Engineer: The target is type IV pilus assembly PilZ from Sphaerotilaceae, and the binder is a 64-residue minibinder.

Target sequence: MSTGPLAQGSIDNRREPRYTVNWPARLDLGNGQLVEVKVRDISESGLGLRCERPLPEHARLKITVGVPDLHDPTRLQAVPGTVKLVFVVMSGHEWRLGAQWAELGEPARQLLKQWITKLRFG

Starting binder, the first baseline: MLSKLSRKEKKDIFWIVLELGSEMNISQEEAISRIKGLSLEEAREIIKLQREGKEDFWEKFIKQ

Every structure and binding effect discussed here is computed, not measured, and any of them may turn out to be mistaken.

Engineer: Step 1 is L18→M/Q50→A in the binder, with L18 on helix 1 and Q50 on helix 3. Can you tell me whether the pair improves or worsens binding to the target?

Analyst: It worsens it, by prediction, so the baseline stays as it is. The model doesn't settle on how either version sits against the target, so no contacts can be compared. M keeps position 18 greasy, while A removes most of the side chain at 50, and nothing here separates the two effects.

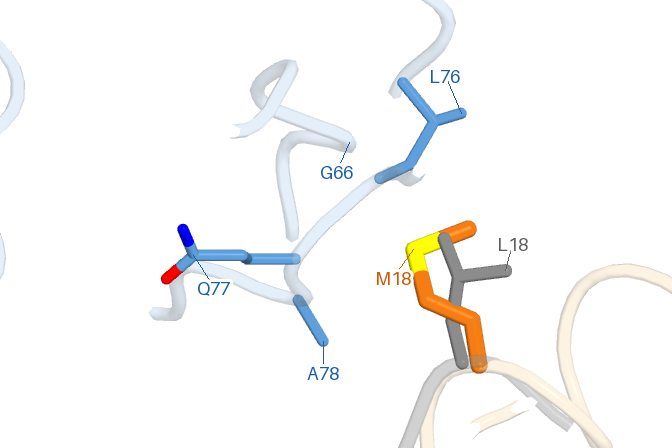
Close-up of L18→M, with the old side chain gray, the new one orange, and target residues G66, L76, Q77 and A78 blue. Each close-up shows one of several predicted models, with close polar atoms joined by dashes; some don't hold up in repeat predictions, and the text doesn't count them.

Engineer: Step 2 is S22→R/Q28→D. S22 is near the end of helix 1 and Q28 is at the start of helix 2. Is this pair likely to strengthen binding?

Analyst: No, the model expects it to weaken binding, and the baseline is kept. One substitution adds a long positive side chain and the other a negative charge. With no reliable placement before or after, the contacts can't say which one hurts.

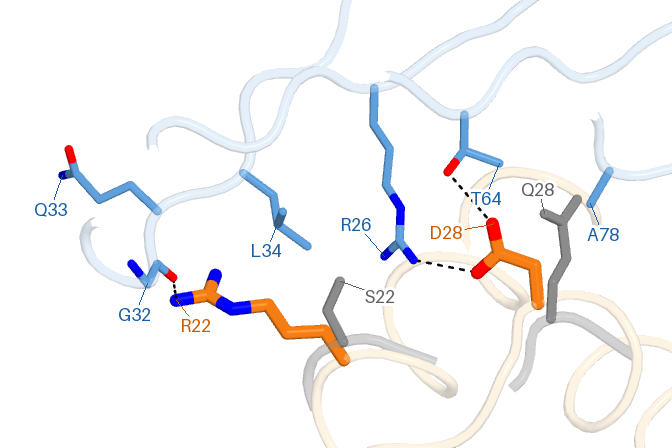
Close-up of S22→R/Q28→D, the old binder laid onto the new pose, with target residues R26, G32, Q33, L34, T64 and A78.

Engineer: Step 3 is K11→R/E19→Q, both on helix 1. Does it strengthen the binding of the binder to the target?

Analyst: No, predicted binding stays about the same, and the baseline doesn't change. K11→R keeps the positive charge, while E19→Q gives up a negative one. The interface is still unresolved, so the contacts offer no explanation for the even result.

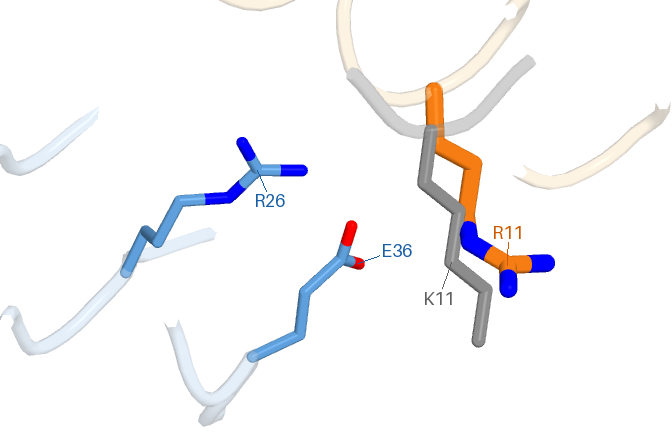
Close-up of K11→R, with target residues R26 and E36.

Engineer: Step 4 is L18→A alone, which trims the side chain on helix 1 to a stub. Does binding improve or worsen?

Analyst: It worsens, according to the prediction, and L18 stays in the baseline. No contacts can be read for L or A here. A plausible inference is that A offers too little greasy surface.

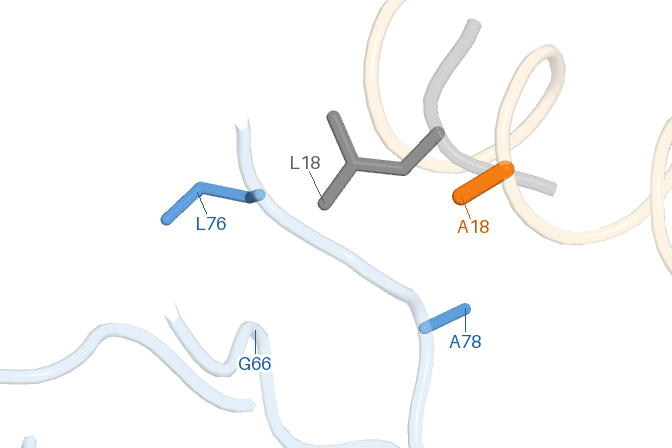
Close-up of L18→A, with target residues G66, L76 and A78.

Engineer: Step 5 is L18→N, so the same position becomes polar. Is that likely to strengthen binding?

Analyst: No, it probably weakens it, as modelled, and the baseline holds. The pose remains uncertain on both sides of the comparison. N is smaller than L and polar, so the loss may again reflect missing greasy surface.

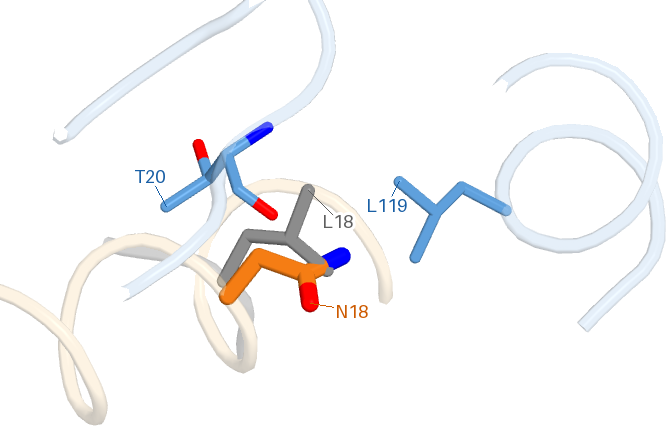
Close-up of L18→N, the old binder laid onto the new pose, with target residues T20 and L119.

Engineer: Step 6 is L18→R/S27→I. S27 lies in the loop between helices 1 and 2. Does the pair strengthen binding?

Analyst: No, binding is predicted to get weaker, and neither substitution is carried forward. R puts a charge where L was greasy, and I puts a greasy side chain where S was polar. Either could be the problem. There are no dependable contacts to decide between them.

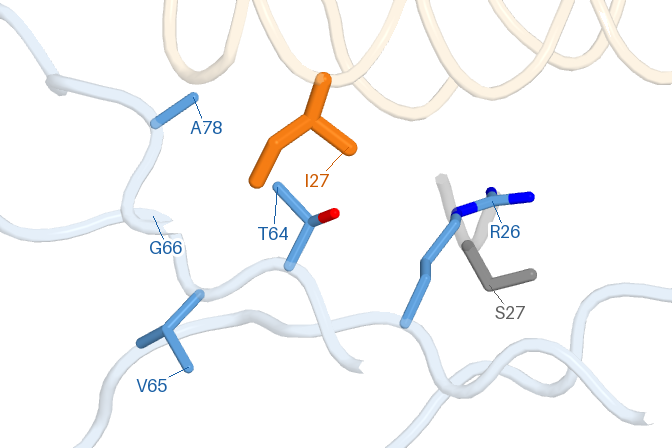
Close-up of S27→I, the old binder laid onto the new pose, with target residues R26, T64, V65, G66 and A78.

Engineer: Step 7 is Q28→N, which shortens the side chain on helix 2 but keeps its amide group. Does it improve binding or worsen it?

Analyst: Neither; it looks neutral in the prediction, and Q28 stays in the baseline. The two side chains share the same chemistry and differ in length. Without a trusted pose, there is no telling what either one touches.

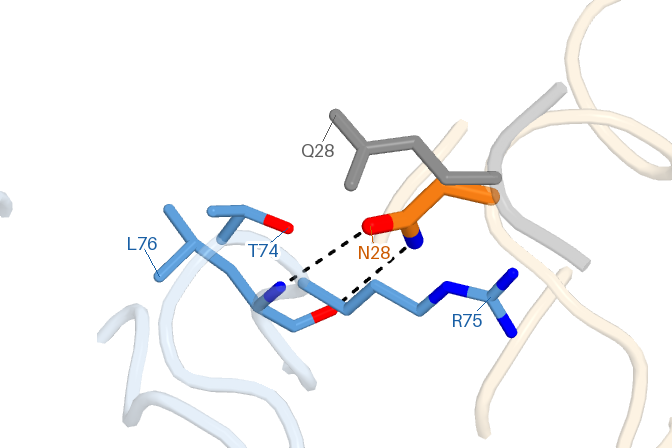
Close-up of Q28→N, with target residues T74, R75 and L76.

Engineer: Step 8 is E29→Q/R51→T, with E29 on helix 2 and R51 on helix 3. Is it likely to strengthen binding?

Analyst: No, the expected effect is weaker binding, and the baseline stands. The pair removes one negative and one positive charge, and R51→T also shortens the side chain considerably. Which loss matters can't be read from an interface the model hasn't settled.

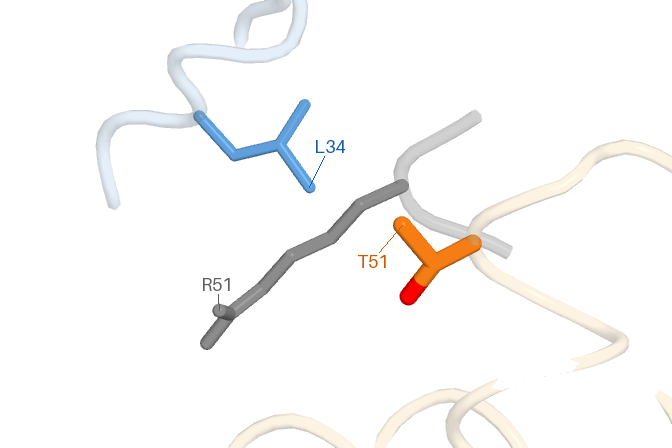
Close-up of R51→T, with target residue L34.

Engineer: Step 9 is Q28→N/E29→Y, two neighbors on helix 2. Does it strengthen the binding of the binder to the target?

Analyst: No, binding is predicted to stay about the same, and the baseline is unchanged. Q28→N was also neutral alone in step 7, so adding Y at 29 brings no visible gain or harm. The contacts are undefined and don't explain more.

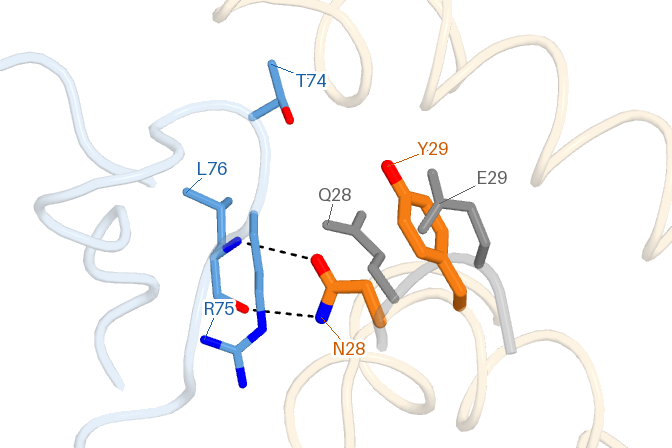
Close-up of Q28→N/E29→Y, with target residues T74, R75 and L76.

Engineer: Step 10 is F14→L on helix 1, exchanging an aromatic ring for a smaller greasy side chain. Better or worse binding?

Analyst: Worse, by prediction, so F14 remains. L is still greasy, which suggests that the ring or its size counts for something. That is only an inference, since the model can't yet place F14 on the target.

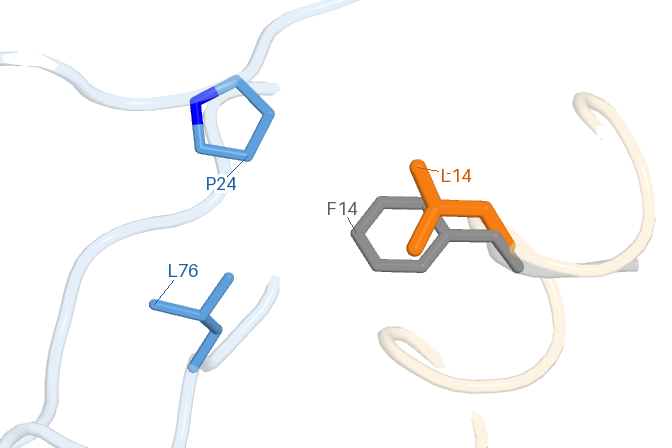
Close-up of F14→L, with target residues P24 and L76.

Engineer: Step 11 is S22→Y/Q28→W, which puts two large aromatic side chains near the turn from helix 1 to helix 2. Is that likely to strengthen binding?

Analyst: No, it probably weakens it in the model's view, and the baseline stays. Both substitutions add a lot of bulk, so crowding is one possible reason. No firm pose exists to test that idea or to separate the two.

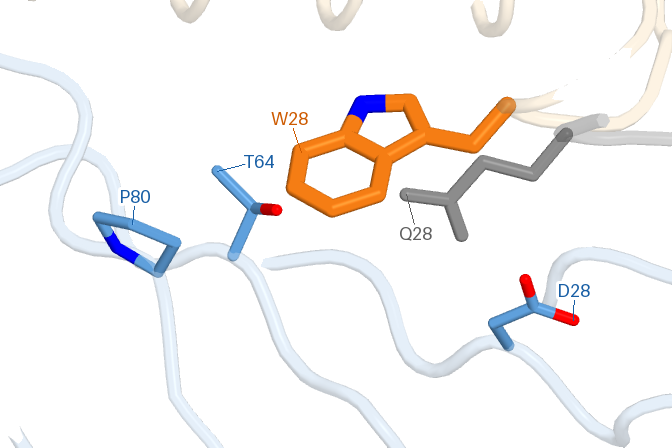
Close-up of Q28→W, the old binder laid onto the new pose, with target residues D28, T64 and P80.

Engineer: Step 12 is S22→T/Q50→Y. T is only slightly larger than S, while Y brings an aromatic ring to helix 3. Does the pair strengthen binding?

Analyst: Yes, it is predicted to strengthen binding by a large margin, and it becomes the new baseline. The model now places the binder with confidence. The T22 side chain hydrogen-bonds to the backbone of target A78, while Y50 hydrogen-bonds to target R26 and lies against target L34. Y may suit that spot because it has both a greasy ring and a polar hydroxyl. The substitutions came together, so the credit can't be divided.

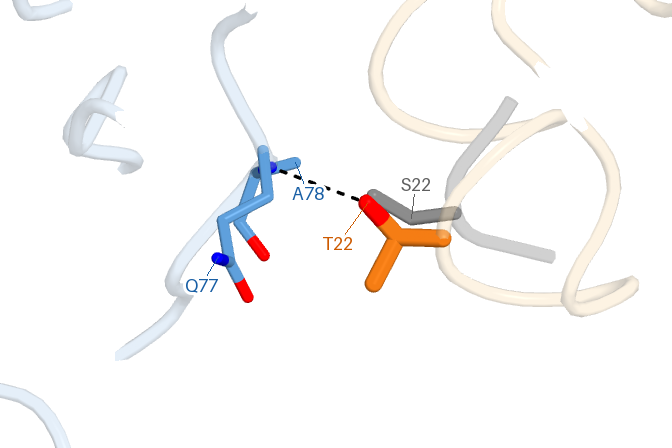
Close-up of S22→T, with target residues Q77 and A78.

Engineer: Step 13 is D12→K/W15→E, both on helix 1 and both changing the charge. What do they do to binding?

Analyst: They worsen it greatly, by prediction, and the baseline is kept. Before the change, D12 forms a salt bridge with target R26. W15 covers target P24, A25, R26, T64, V65 and G66, and hydrogen-bonds to target E36. Afterward the confident pose is gone. K would face R26 with the same charge, and E would face E36 likewise, so repulsion is a reasonable inference. The pair doesn't show how much each contributes.

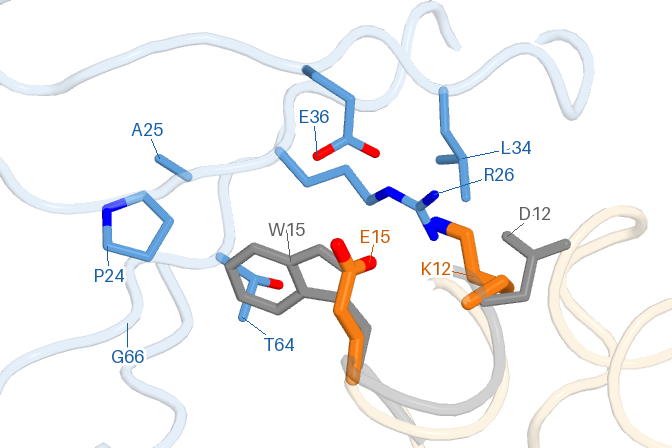
Close-up of D12→K/W15→E, the variant laid onto the earlier design's pose, with target residues P24, A25, R26, L34, E36, T64 and G66.

Engineer: Step 14 is Q28→N again, this time on the baseline from step 12. Is it likely to strengthen binding now?

Analyst: Yes, very likely and by a large margin, as computed, so N28 joins the baseline. Q28 had only slight contact with target R75 and L76. N28 rests against R75, and its side chain hydrogen-bonds to the backbone of L76. Elsewhere, F14 gains contact with target P24, E19 with target A78, and the backbone of G21 hydrogen-bonds to R75. The shorter side chain may simply fit better here. The same substitution looked neutral in step 7, when the pose was unsettled.

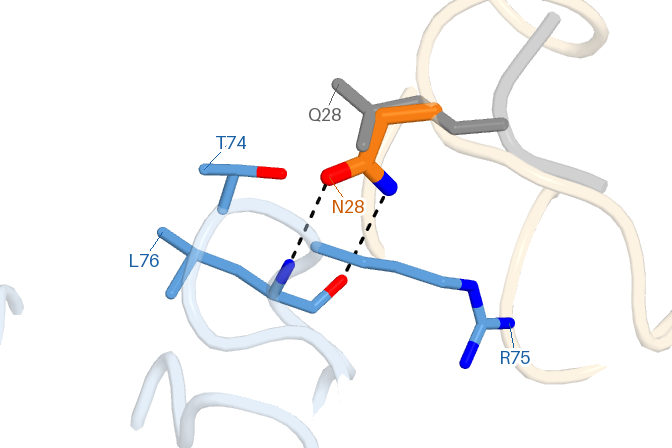
Close-up of Q28→N, with target residues T74, R75 and L76.

Engineer: Step 15 is K8→R/G21→S, both on helix 1. Does it strengthen the binding of the binder to the target?

Analyst: Yes, predicted binding gets stronger, a clear gain though not on the scale of the previous one, and the pair enters the baseline. The backbone of residue 21 keeps its hydrogen bond to target R75, and the new S21 side chain adds another. Position 8 has no lasting contact with the target as K or as R. The contacts therefore point toward S21, but the pair wasn't split to confirm it.

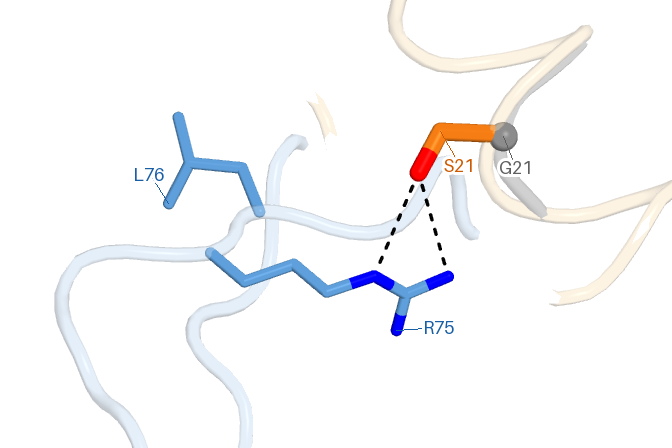
Close-up of G21→S, with target residues R75 and L76.

Engineer: Step 16 is N28→Q/K63→S. The first puts the original residue back on helix 2, and the second is in the loop near the binder's end. Improvement or not?

Analyst: Not an improvement: binding is predicted to be much worse, and N28 and K63 stay. Q28 still hydrogen-bonds to the backbone of target L76 but loses its contact with target R75. The S21 backbone bond to R75 goes too, as does T22's contact with target Q77. Y50 regains contact with target L34, which doesn't make up for it. K63 touches nothing steadily in either form. With step 14 as the reverse test, the extra length of Q is the likelier culprit.

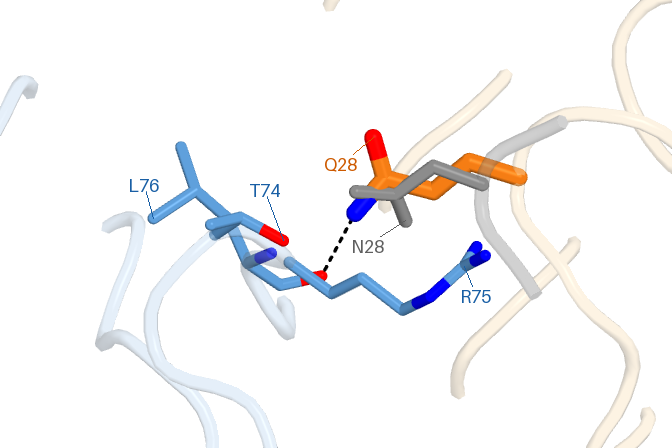
Close-up of N28→Q, with target residues T74, R75 and L76.

Engineer: Step 17 is F14→L, the substitution from step 10, now on the current baseline. Is it likely to strengthen binding?

Analyst: No, it probably weakens it severely, according to the model, and F14 stays. F14 sits against target P24, and L14 has no steady contact with the target. An aromatic ring offers P a broad, flat greasy face, which L lacks.

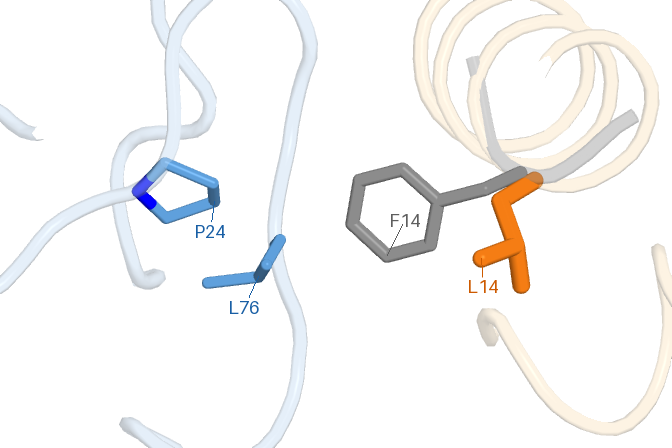
Close-up of F14→L, with target residues P24 and L76.

Engineer: Step 18 is W15→Y on helix 1, one aromatic side chain for another. Does it strengthen binding?

Analyst: No, binding is predicted to get far weaker, and W15 is retained. W15 spans target P24, A25, R26, T64, V65 and G66, with a hydrogen bond to target E36. With Y15, the model loses its confident placement. Y is aromatic and can hydrogen-bond, but it is smaller than W, so it probably can't cover the same area.

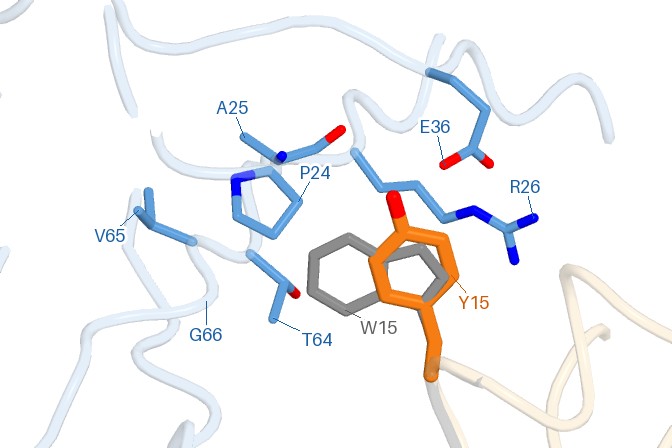
Close-up of W15→Y, the variant laid onto the earlier design's pose, with target residues P24, A25, R26, E36, T64, V65 and G66.

Engineer: Step 19 is W15→F/L18→M, two greasy-for-greasy exchanges on helix 1. Does the pair improve or worsen binding?

Analyst: It worsens it by a wide margin, as predicted, and the baseline is unchanged. W15 has the broad contacts just described, and L18 rests against target L76. Neither replacement has a dependable pose. F is smaller than W and can't form its hydrogen bond to E36, which may account for much of the loss, but the share due to M18 is unknown.

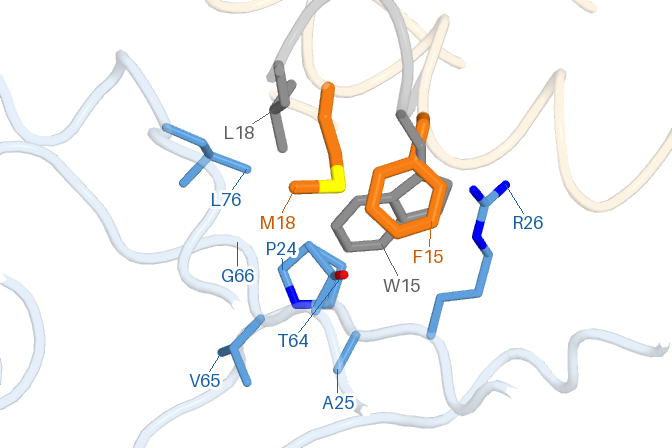
Close-up of W15→F/L18→M, with target residues P24, A25, R26, T64, V65, G66 and L76.

Engineer: Which design comes out best overall?

Analyst: The baseline from step 15, which carries K8→R/G21→S/S22→T/Q28→N/Q50→Y relative to the start. It is predicted to bind far better than the starting design, with a confident pose.

Best design: MLSKLSRREKKDIFWIVLELSTEMNISNEEAISRIKGLSLEEAREIIKLYREGKEDFWEKFIKQ

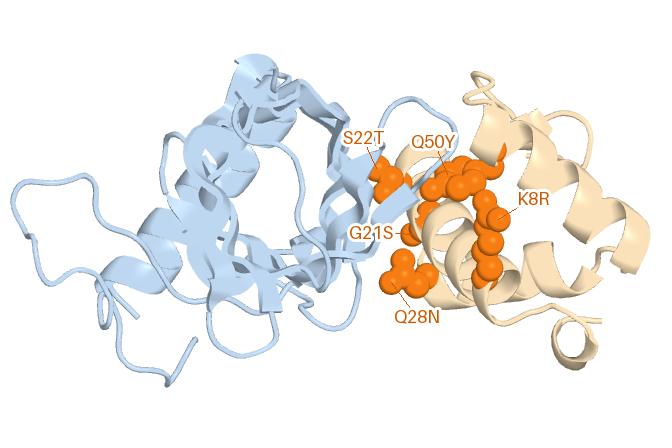
The whole complex, target pale blue and binder pale orange, with the side chains that differ from the start as orange spheres.

Engineer: What does this target want from a binder?

Analyst: The predictions favor a greasy, aromatic face on helix 1. Position 15 wants W: Y alone is far worse, and the pairs containing E or F are too. Position 14 wants F over L, against target P24. Position 18 favors L, against target L76; A and N each do worse alone, and the pairs with M or R also lose.

Around target R75 through A78, the predictions favor short polar side chains. N28 has the best support, because its large gain is isolated and going back to Q coincides with a large loss. That preference shows only once the pose is settled. T22 and S21 make fitting hydrogen bonds, but each arrived with a partner. Bulky R or Y at 22 and D or W at 28 appear only in losing pairs, so they are best avoided, with some doubt.

Near target R26, D12 offers the opposite charge and Y50 a hydrogen bond. Both look useful, though neither was tested alone. R51 is mixed: it sits close to R26 with the same charge, yet its side chain hydrogen-bonds to the backbone of target G32 and it rests against target L34. Replacing it with T, alongside a change at 29, was predicted to hurt.

So the predictions favor keeping W15, F14, L18 and N28 first, keeping positive charge away from position 12, and testing the paired substitutions separately before relying on any one of them.